Mutations in a minibinder against phage regulatory protein CII

The target is phage regulatory protein CII (CP76) from Xenorhabdus.

Target sequence: MKHEHWHIEKQPQWYSRVVKQMITKLSGGYKEAAEWLGITENSVYNRLRDEGDQVFPVGFAEVIQRACGELLLVEEMARRAGGVFVPSPEVEVDREDIAAKFHELVGKMGELAHRWNEFTADGVIDQQEREELNYIGEQLQVLTLGYLSLSYRYFCPSEKGNAPDSRSEASVRQKQCVE

Starting binder sequence: SKTIAELRRELEALMDELAEEIDKTSSENPDRELVIRMLNIIRLVYRVAPDSPEALRILIDFAKSPIEFLKAQR

Modelled complex:
């Protein structure tokens, strides 16, 4: 364990960057973020700048992630831990979804093969080419595990009575308000 | 013209050959880890691949290139 990597800064640069990215996905930007969090826009800014002592709590980041509709924070955390994040499949899965996902996987494999041949043509692979191959490989891992998850959901009913054409409790939204 | 069974046997032989070439490669070679990742991806995709000649041929063609790459470094 390297001691230089454990002294505490205000907050990691990668975390601030991801939160800023999520905020830019909001149509109202920082103003909208402040509204979701119940704080001032200046407070949002101060919690994300390098200087000062205000931090952006993970609870705030979870709210912004939910509001922006993308899973950027959890995806980055998984990647930095050496893994990939694969969302649970939709409740309603049919054979066309599985076939479409497999075709996407095959296309990505073809892309990897093409880029490999292109980058290895001169007998060496530089750092940028290595990073690009690794990125395509990550996309393949996500696609392969996603394909398996869809197939498992369709063929291995953990809930009784599932049939290929039947619908289950689809599109149920969780709301904080009781109706 | 090859059957699905022939394609699967060919690919399995190539994955085994790639694993052997990796084992012959120095642990200090920076390309070794990249090729290991490529083999693991090929294995993962193969494990879920349906009986599709198109998909199996793509995997076969790809598997050959890392083998040739490692051999050329010796």
């Amino acid at each position: 364990m390297k001691h230089e990597h454990w002294h505490i800064e205000k907050q990691p640069q990668w975390y601030s960057r991801v939160v800023k990215q999520m905020i830019t996905k909001l149509s109202g930007g920082y103003k909208e973020a402040a509204e979701w969090l119940g704080i001032t826009e200046n407070s949002v800014y101060n919690r994300l700048r390098d200087e000062g002592d205000q931090v952006f709590p993970v609870g705030f980041a979870e709210v912004i992630q939910r509001a922006c509709g993308e899973l950027l924070l959890v995806e980055e955390m998984a990647r930095r831990a050496g893994g990939v994040f694969v969302p649970s499949p939709e409740v309603e899965v049919d054979r066309e979804d599985i076939a479409a996902k497999f075709h996407e996987l095959v296309g990505k494999m073809g892309e990897l093969a093409h880029r490999w041949n292109e980058f290895t043509a001169d007998g060496v692979i530089d750092q940028q080419e290595r990073e690009e191959l690794n990125y395509i490989g990550e996309q393949l891992q996500v696609l392969t595990l996603g394909y398996l998850s869809l197939s498992y959901r369709y063929f291995c009913p953990s809930e009784k009575g599932n049939a290929p054409d039947s619908r289950s409790e689809a599109s149920v939204r969780q709301k904080q308000c009781v109706e | 013209s090859k059957t699905i069974a022939e394609l699967r046997r060919e690919l399995e032989a190539l994955m085994d050959e790639l694993a052997e070439e990796i084992d012959k490669t120095s642990s200090e070679n920076p390309d070794r880890e990249l090729v290991i990742r490529m083999l693991n991806i090929i294995r993962l995709v193969y494990r879920v691949a349906p009986d599709s000649p198109e998909a199996l041929r793509i995997l076969i063609d790809f598997a050959k290139s890392p083998i040739e790459f490692l051999k050329a470094q010796r």

All structures and binding changes described here are predictions of a computational model, not experimental observations.

Variant 1 makes the mutation I41Y in the starting design, and predicted binding is greatly reduced. In the binder's second helix, I41 rests against the target's G137 and L140. With tyrosine there, the model finds no reliable bound arrangement. Glycine has no side chain, so it leaves a shallow patch on the target helix where a neighboring helix can approach closely. A tyrosine ring is probably too large for that spacing. The starting design remains the incumbent.

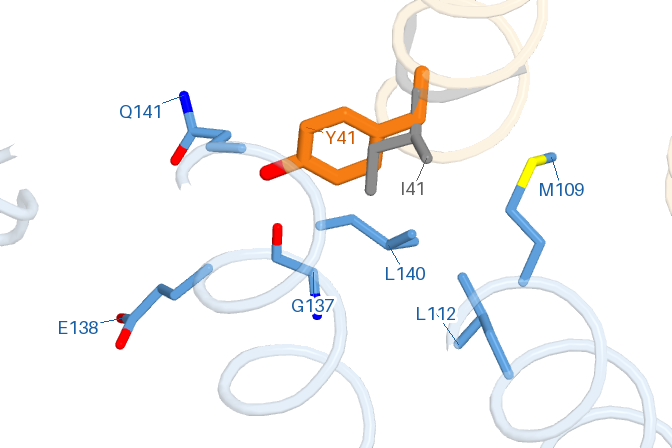
The binder's I41Y mutation near the target's G137, L140 and Q141, with the old side chain in gray, the new one in orange and target residues in blue. Only one of the repeated predictions is pictured each time, with dashes for its possible hydrogen bonds; some don't hold up in repeat predictions, and the text doesn't count them.

Variant 2 carries P30E, and predicted affinity rises. P30, in the loop just before the binder's second helix, makes a backbone hydrogen bond to the target's R130. In this variant E30 only grazes that arginine, so the contacts do not explain the gain. One possibility is that replacing the rigid proline lets the loop settle more comfortably beside the binder's D31, which forms a salt bridge with the target's R130 in the starting design. P30E is carried forward in the new incumbent.

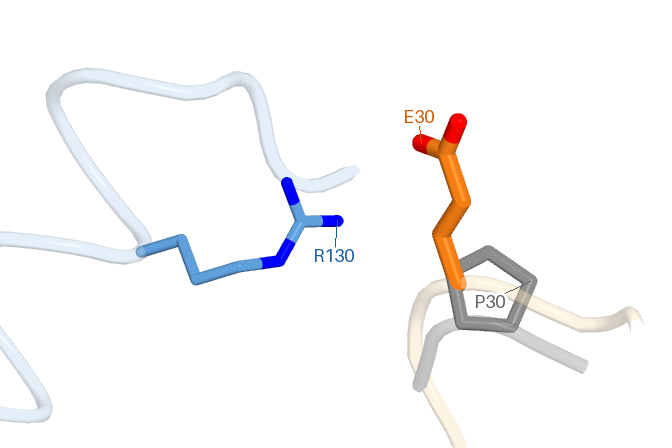
The binder's P30E mutation beside the target's R130.

Variant 3 combines I41H and P66V, and the modelled interaction gets much weaker. Before the change, the binder's I41 covers the target's G137 and L140, while P66, in the binder's third helix, leans on the target's W116. Afterwards the complex is too uncertain for contacts to be assigned. Histidine puts a polar ring where tyrosine was already poorly tolerated, which makes it the likelier cause, although P66V is not tested alone. Neither mutation is kept.

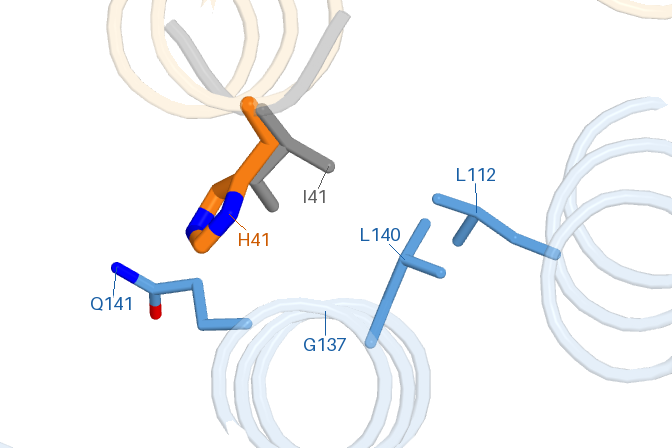
The binder's I41H mutation near the target's L112, G137, L140 and Q141, with the variant superimposed on the earlier design's pose.

Variant 4 pairs I41V with L59M, and predicted binding is improved. V41 retains the isoleucine's contacts with the target's G137 and L140 and also meets Q141. In the binder's third helix, M59 lies against the target's M109, as the leucine did. Valine is still branched and nonpolar but one carbon smaller, which may suit the close approach to the glycine, while a flexible methionine may adapt well to its hydrophobic neighbor. The gain cannot be divided between the two, and both enter the incumbent.

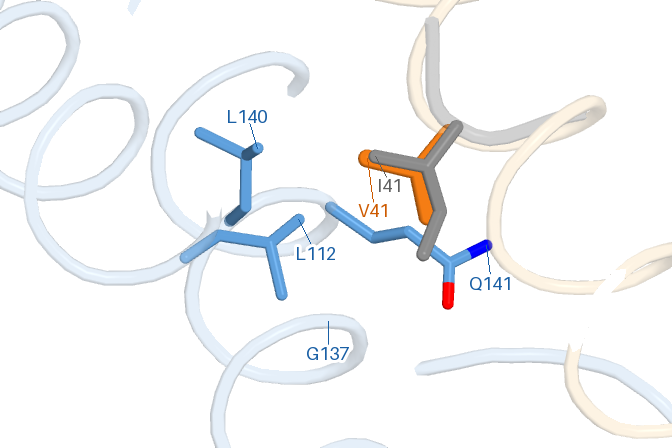
The binder's I41V mutation among the target's L112, G137, L140 and Q141.

With I42V and P66L, variant 5 gives a stronger modelled interaction. Position 42, in the binder's second helix, has no lasting contact with the target as either isoleucine or valine. L66 sits against the target's W116, as the proline did, and the binder's I58 gains a contact with the target's G110. Leucine offers the tryptophan ring a larger nonpolar surface and restores a backbone NH to the helix, either of which could help. A shift in the binder's own packing from I42V could also contribute. This variant becomes the incumbent, with both mutations.

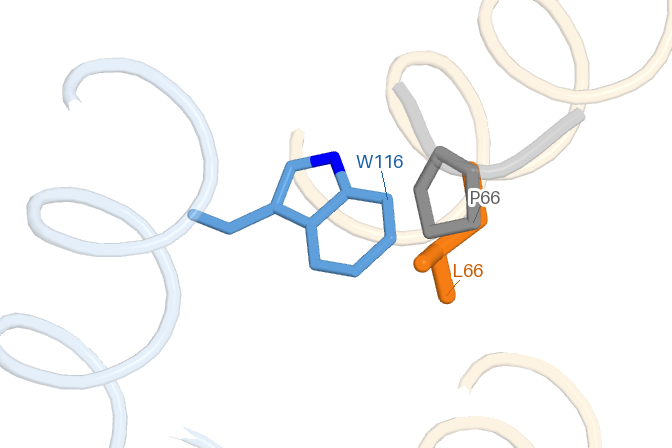
The binder's P66L mutation next to the target's W116.

Variant 6 introduces F62L and F69L, and predicted affinity falls sharply. Both phenylalanines project from the binder's third helix. F62 covers the target's L112, A113 and W116, and F69 covers W116, T120 and I125, so together they flank the tryptophan. With leucine at both sites, no dependable binding pose emerges. Because leucine is also hydrophobic, the loss suggests that the reach and flat face of an aromatic ring matter at one or both positions. The incumbent keeps its phenylalanines.

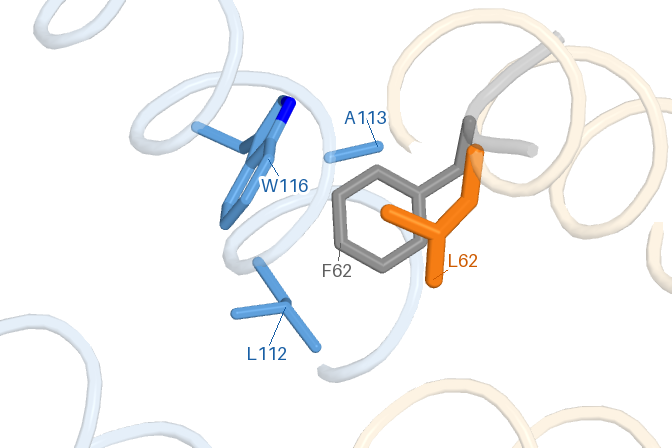
The binder's F62L mutation facing the target's L112, A113 and W116.

In variant 7, the mutations are T25I and V41I, and predicted binding is essentially unchanged. Binder position 25 lies in a loop and engages the target in neither form. The restored I41 touches the target's G137 and L140 but gives up the valine's contact with Q141, and elsewhere the binder's V35 comes against the target's W116. Position 41 therefore seems to accept either branched aliphatic residue, which cautions against crediting valine alone for the gain in variant 4. The incumbent stays.

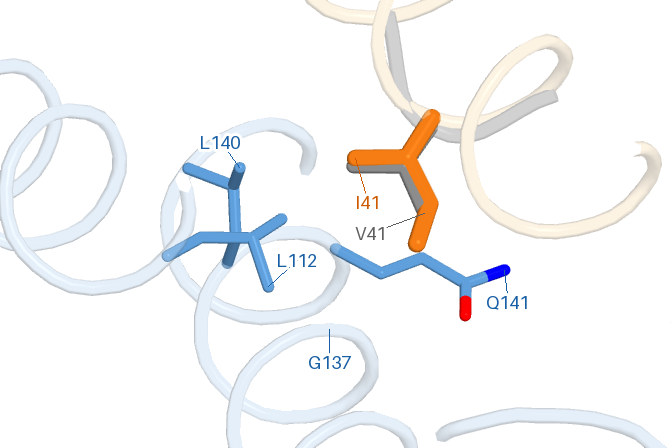
The binder's V41I mutation among the target's L112, G137, L140 and Q141.

For variant 8, E30D together with L34K, the modelled interaction weakens greatly. In the incumbent's structure, E30 now makes both a backbone hydrogen bond and a salt bridge with the target's R130. L34, early in the binder's second helix, nestles among the target's W116, I125, R130 and L133. The variant has no trustworthy placement on the target. Aspartate keeps the negative charge on a shorter side chain, whereas lysine brings a positive charge into a largely nonpolar pocket bordered by an arginine. L34K is thus the more plausible cause, though the pair does not prove it. Both mutations are dropped.

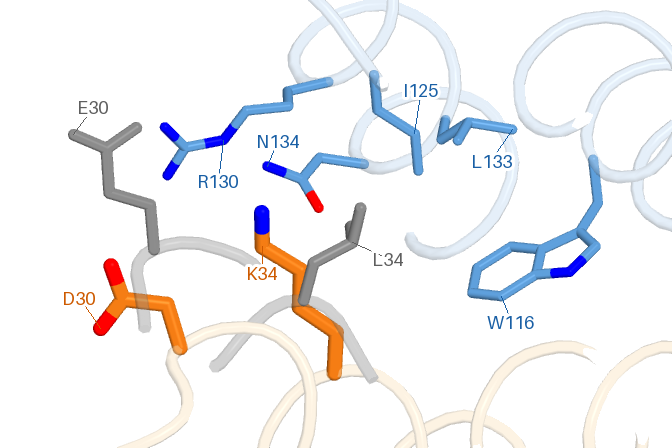
The binder's L34K and E30D mutations near the target's W116, I125, R130, L133 and N134.

Variant 9 changes the binder's second helix with R37N and R47S, and predicted affinity holds about level. R37 only brushes the target's N134, whereas N37 forms a hydrogen bond with it. Position 47 has no stable target contact before or after. The binder's V48 and A49 gain contacts with the target's Y147 and F102, respectively, while its V41, L44 and V45 lose theirs with the target's Q141, L145 and L140. These shifts may offset one another, and a hydrogen bond between polar side chains often adds little because it replaces bonds to water. The incumbent is retained.

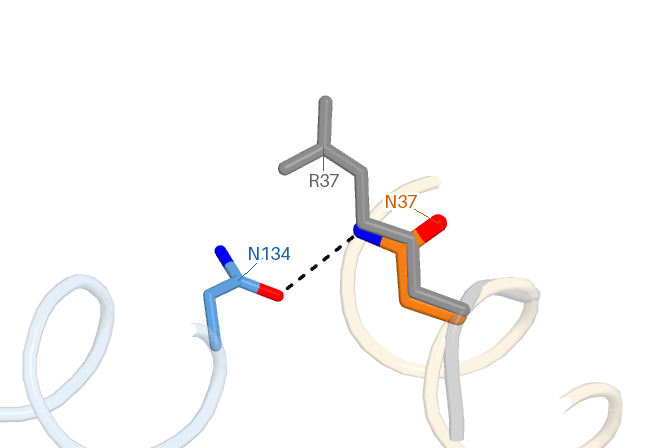
The binder's R37N mutation beside the target's N134.

Variant 10 brings L66F and Q73L into the binder's third helix, and predicted binding is reduced. F66 still lies on the target's W116. Q73 has a marginal contact with the target's G123, which L73 does not maintain. The binder's I58 loses the target's G110, while its V35 and V45 pick up the target's W116 and T144. A further ring between the binder's F62 and F69 might crowd the tryptophan and nudge the helix, but the contacts do not settle this, and Q73L may share the cost. Neither mutation is carried forward.

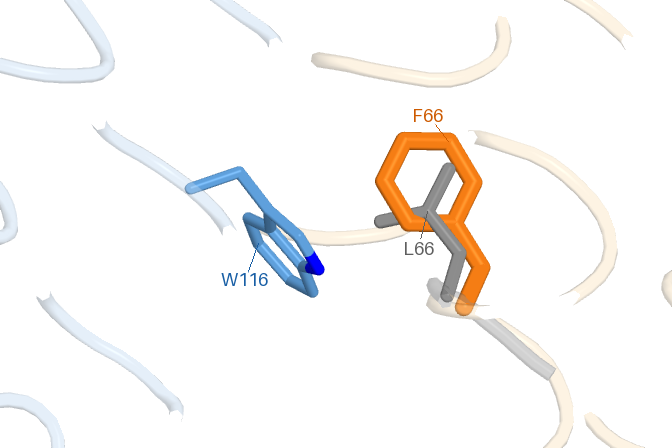
The binder's L66F mutation next to the target's W116.

Variant 11, with E28G and N29D, leaves the modelled interaction about as strong as before. Both positions are in the loop leading into the binder's second helix, and neither holds a contact with the target before or after mutation. Farther away, the binder's P50 loses the target's F102 and Y147, but A49 and V48 of the binder take over those partners, and its V35 meets the target's W116. This stretch of loop appears tolerant, probably because it stays clear of the interface. The incumbent does not change.

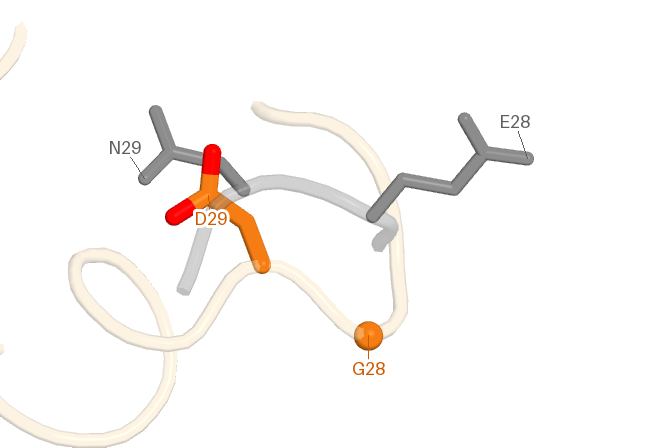
The binder's E28G and N29D mutations, with the old binder superimposed on the new pose and no target residue near enough to show.

Variant 12 carries E30K and A55G, with no appreciable change in predicted affinity. The backbone hydrogen bond and salt bridge from E30 to the target's R130 give way to a lysine that places its positive charge near the arginine. In the binder's third helix, A55 lightly touches the target's V106 and M109, and G55 skims only M109. Unless the glycine compensates, the salt bridge at position 30 contributes little. That fits the idea that P30E helps by removing proline, and it makes E30D a less likely cause of the loss in variant 8. The incumbent stands.

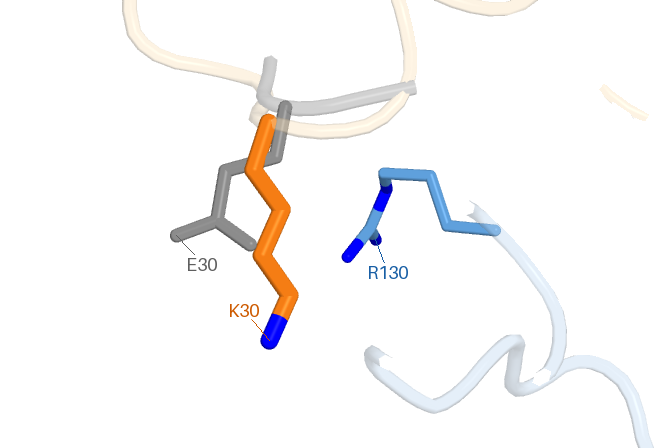
The binder's E30K mutation beside the target's R130.

Under V41T and V45Q, in variant 13, predicted binding drops steeply. The two valines are a turn apart on the binder's second helix, with V41 against the target's G137, L140 and Q141, and V45 against M109 and L140. The model cannot position the mutated binder with any certainty. Threonine has nearly the shape of valine but carries a hydroxyl, and glutamine is both longer and polar. Burying such groups against leucine and methionine would strip away their water without offering good hydrogen-bond partners, a likely explanation for one or both. The valines stay in the incumbent.

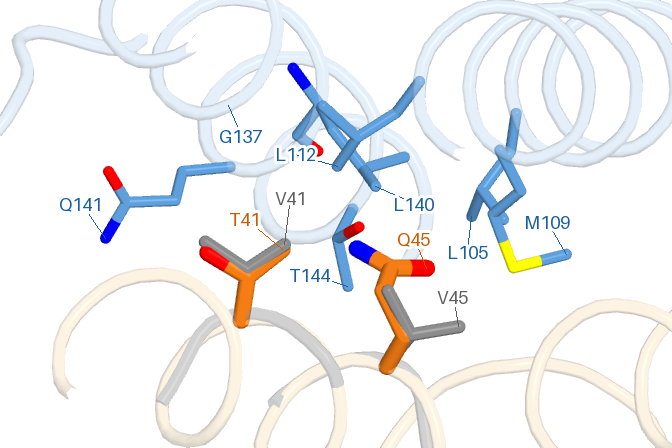
The binder's V45Q and V41T mutations near the target's L105, M109, G137, L140 and T144, with the variant superimposed on the earlier design's pose.

Variant 14 joins L34K to M59F, and predicted affinity falls by a large margin. The incumbent's L34 occupies the pocket formed by the target's W116, I125, R130 and L133, and its M59 meets the target's M109. No well-defined complex is obtained after the change. L34K has now accompanied a large loss with two different partners, which strengthens the inference that this pocket disfavors a positive charge. The bulkier F59 may also interfere, since it is not tested separately. Neither is adopted.

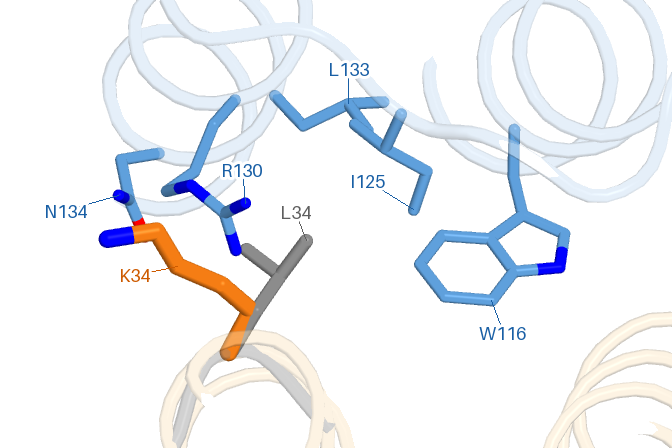
The binder's L34K mutation near the target's W116, I125, R130, L133 and N134, with the variant superimposed on the earlier design's pose.

Variant 15 makes L44F and L66Q, and predicted binding is about the same. In the binder's second helix, F44 touches the same target residues as the leucine, namely Q141, T144 and L145, so there seems to be room for a ring here. Q66 stays against the target's W116, and the binder's A55 gains a contact with the target's M109. Glutamine can lay its methylene groups on a ring while leaving its amide in water, which suggests that position 66 need not be strictly hydrophobic. The incumbent is kept.

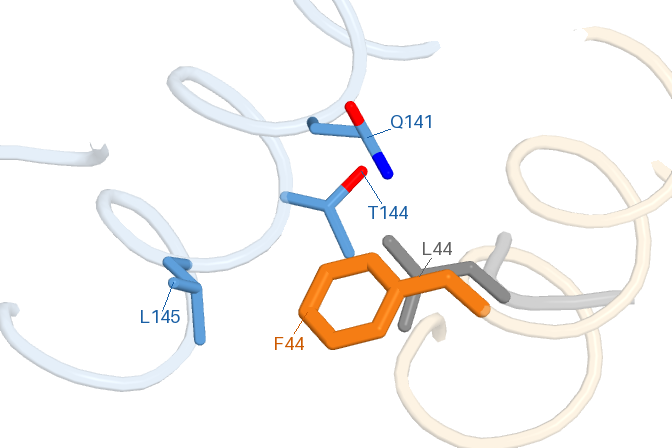
The binder's L44F mutation against the target's Q141, T144 and L145.

The best design overall is variant 5, which carries P30E, I41V, I42V, L59M and P66L. Its predicted binding is greatly improved over that of the starting design, and its interface is modelled with confidence.

Final binder sequence: SKTIAELRRELEALMDELAEEIDKTSSENEDRELVIRMLNVVRLVYRVAPDSPEALRIMIDFAKSLIEFLKAQR

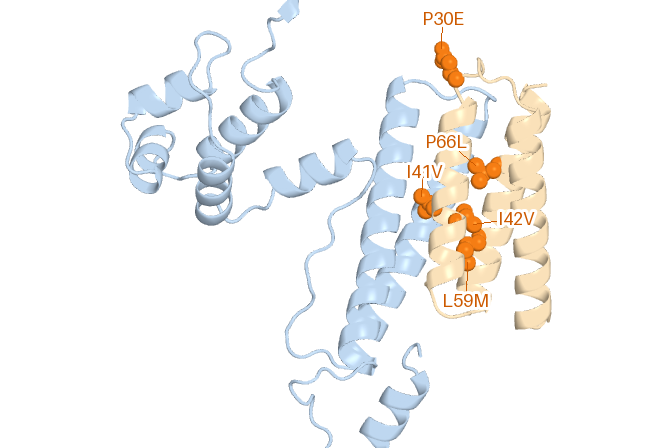
The whole final complex, with the target in pale blue, the binder in pale orange and the side chains that differ from the start as orange spheres.

The predictions favor a binder that lays two helices along the target's largely nonpolar helical face. Around the target's W116, they favor phenylalanines at binder positions 62 and 69, and leucine at 34 in the pocket that includes the target's I125 and L133. The binder's M38 adds cover over the target's L112 and W116, though it is never varied. Opposite the target's G137 and L140, position 41 is best served by valine or isoleucine, with a nonpolar residue such as valine at 45. Methionine at 59 suits the target's M109, and the binder's V48, A49 and P50 extend the nonpolar contact toward the target's F102, L105, Y147 and L148.

Other sites allow more freedom in the model. Position 44 accommodates leucine or phenylalanine, and 66 leucine or glutamine. At 30, glutamate is preferred to proline, though its charge appears dispensable. The polar links from the binder's D31 and S65 to the target's R130 and N117 persist in the final design but are untested.

The clearest thing to avoid, on these predictions, is a bulky ring at 41. Evidence from paired mutations also argues against lysine at 34, polar residues at 41 and 45 together, shrinking both phenylalanines at 62 and 69, and combining phenylalanine at 66 with leucine at 73.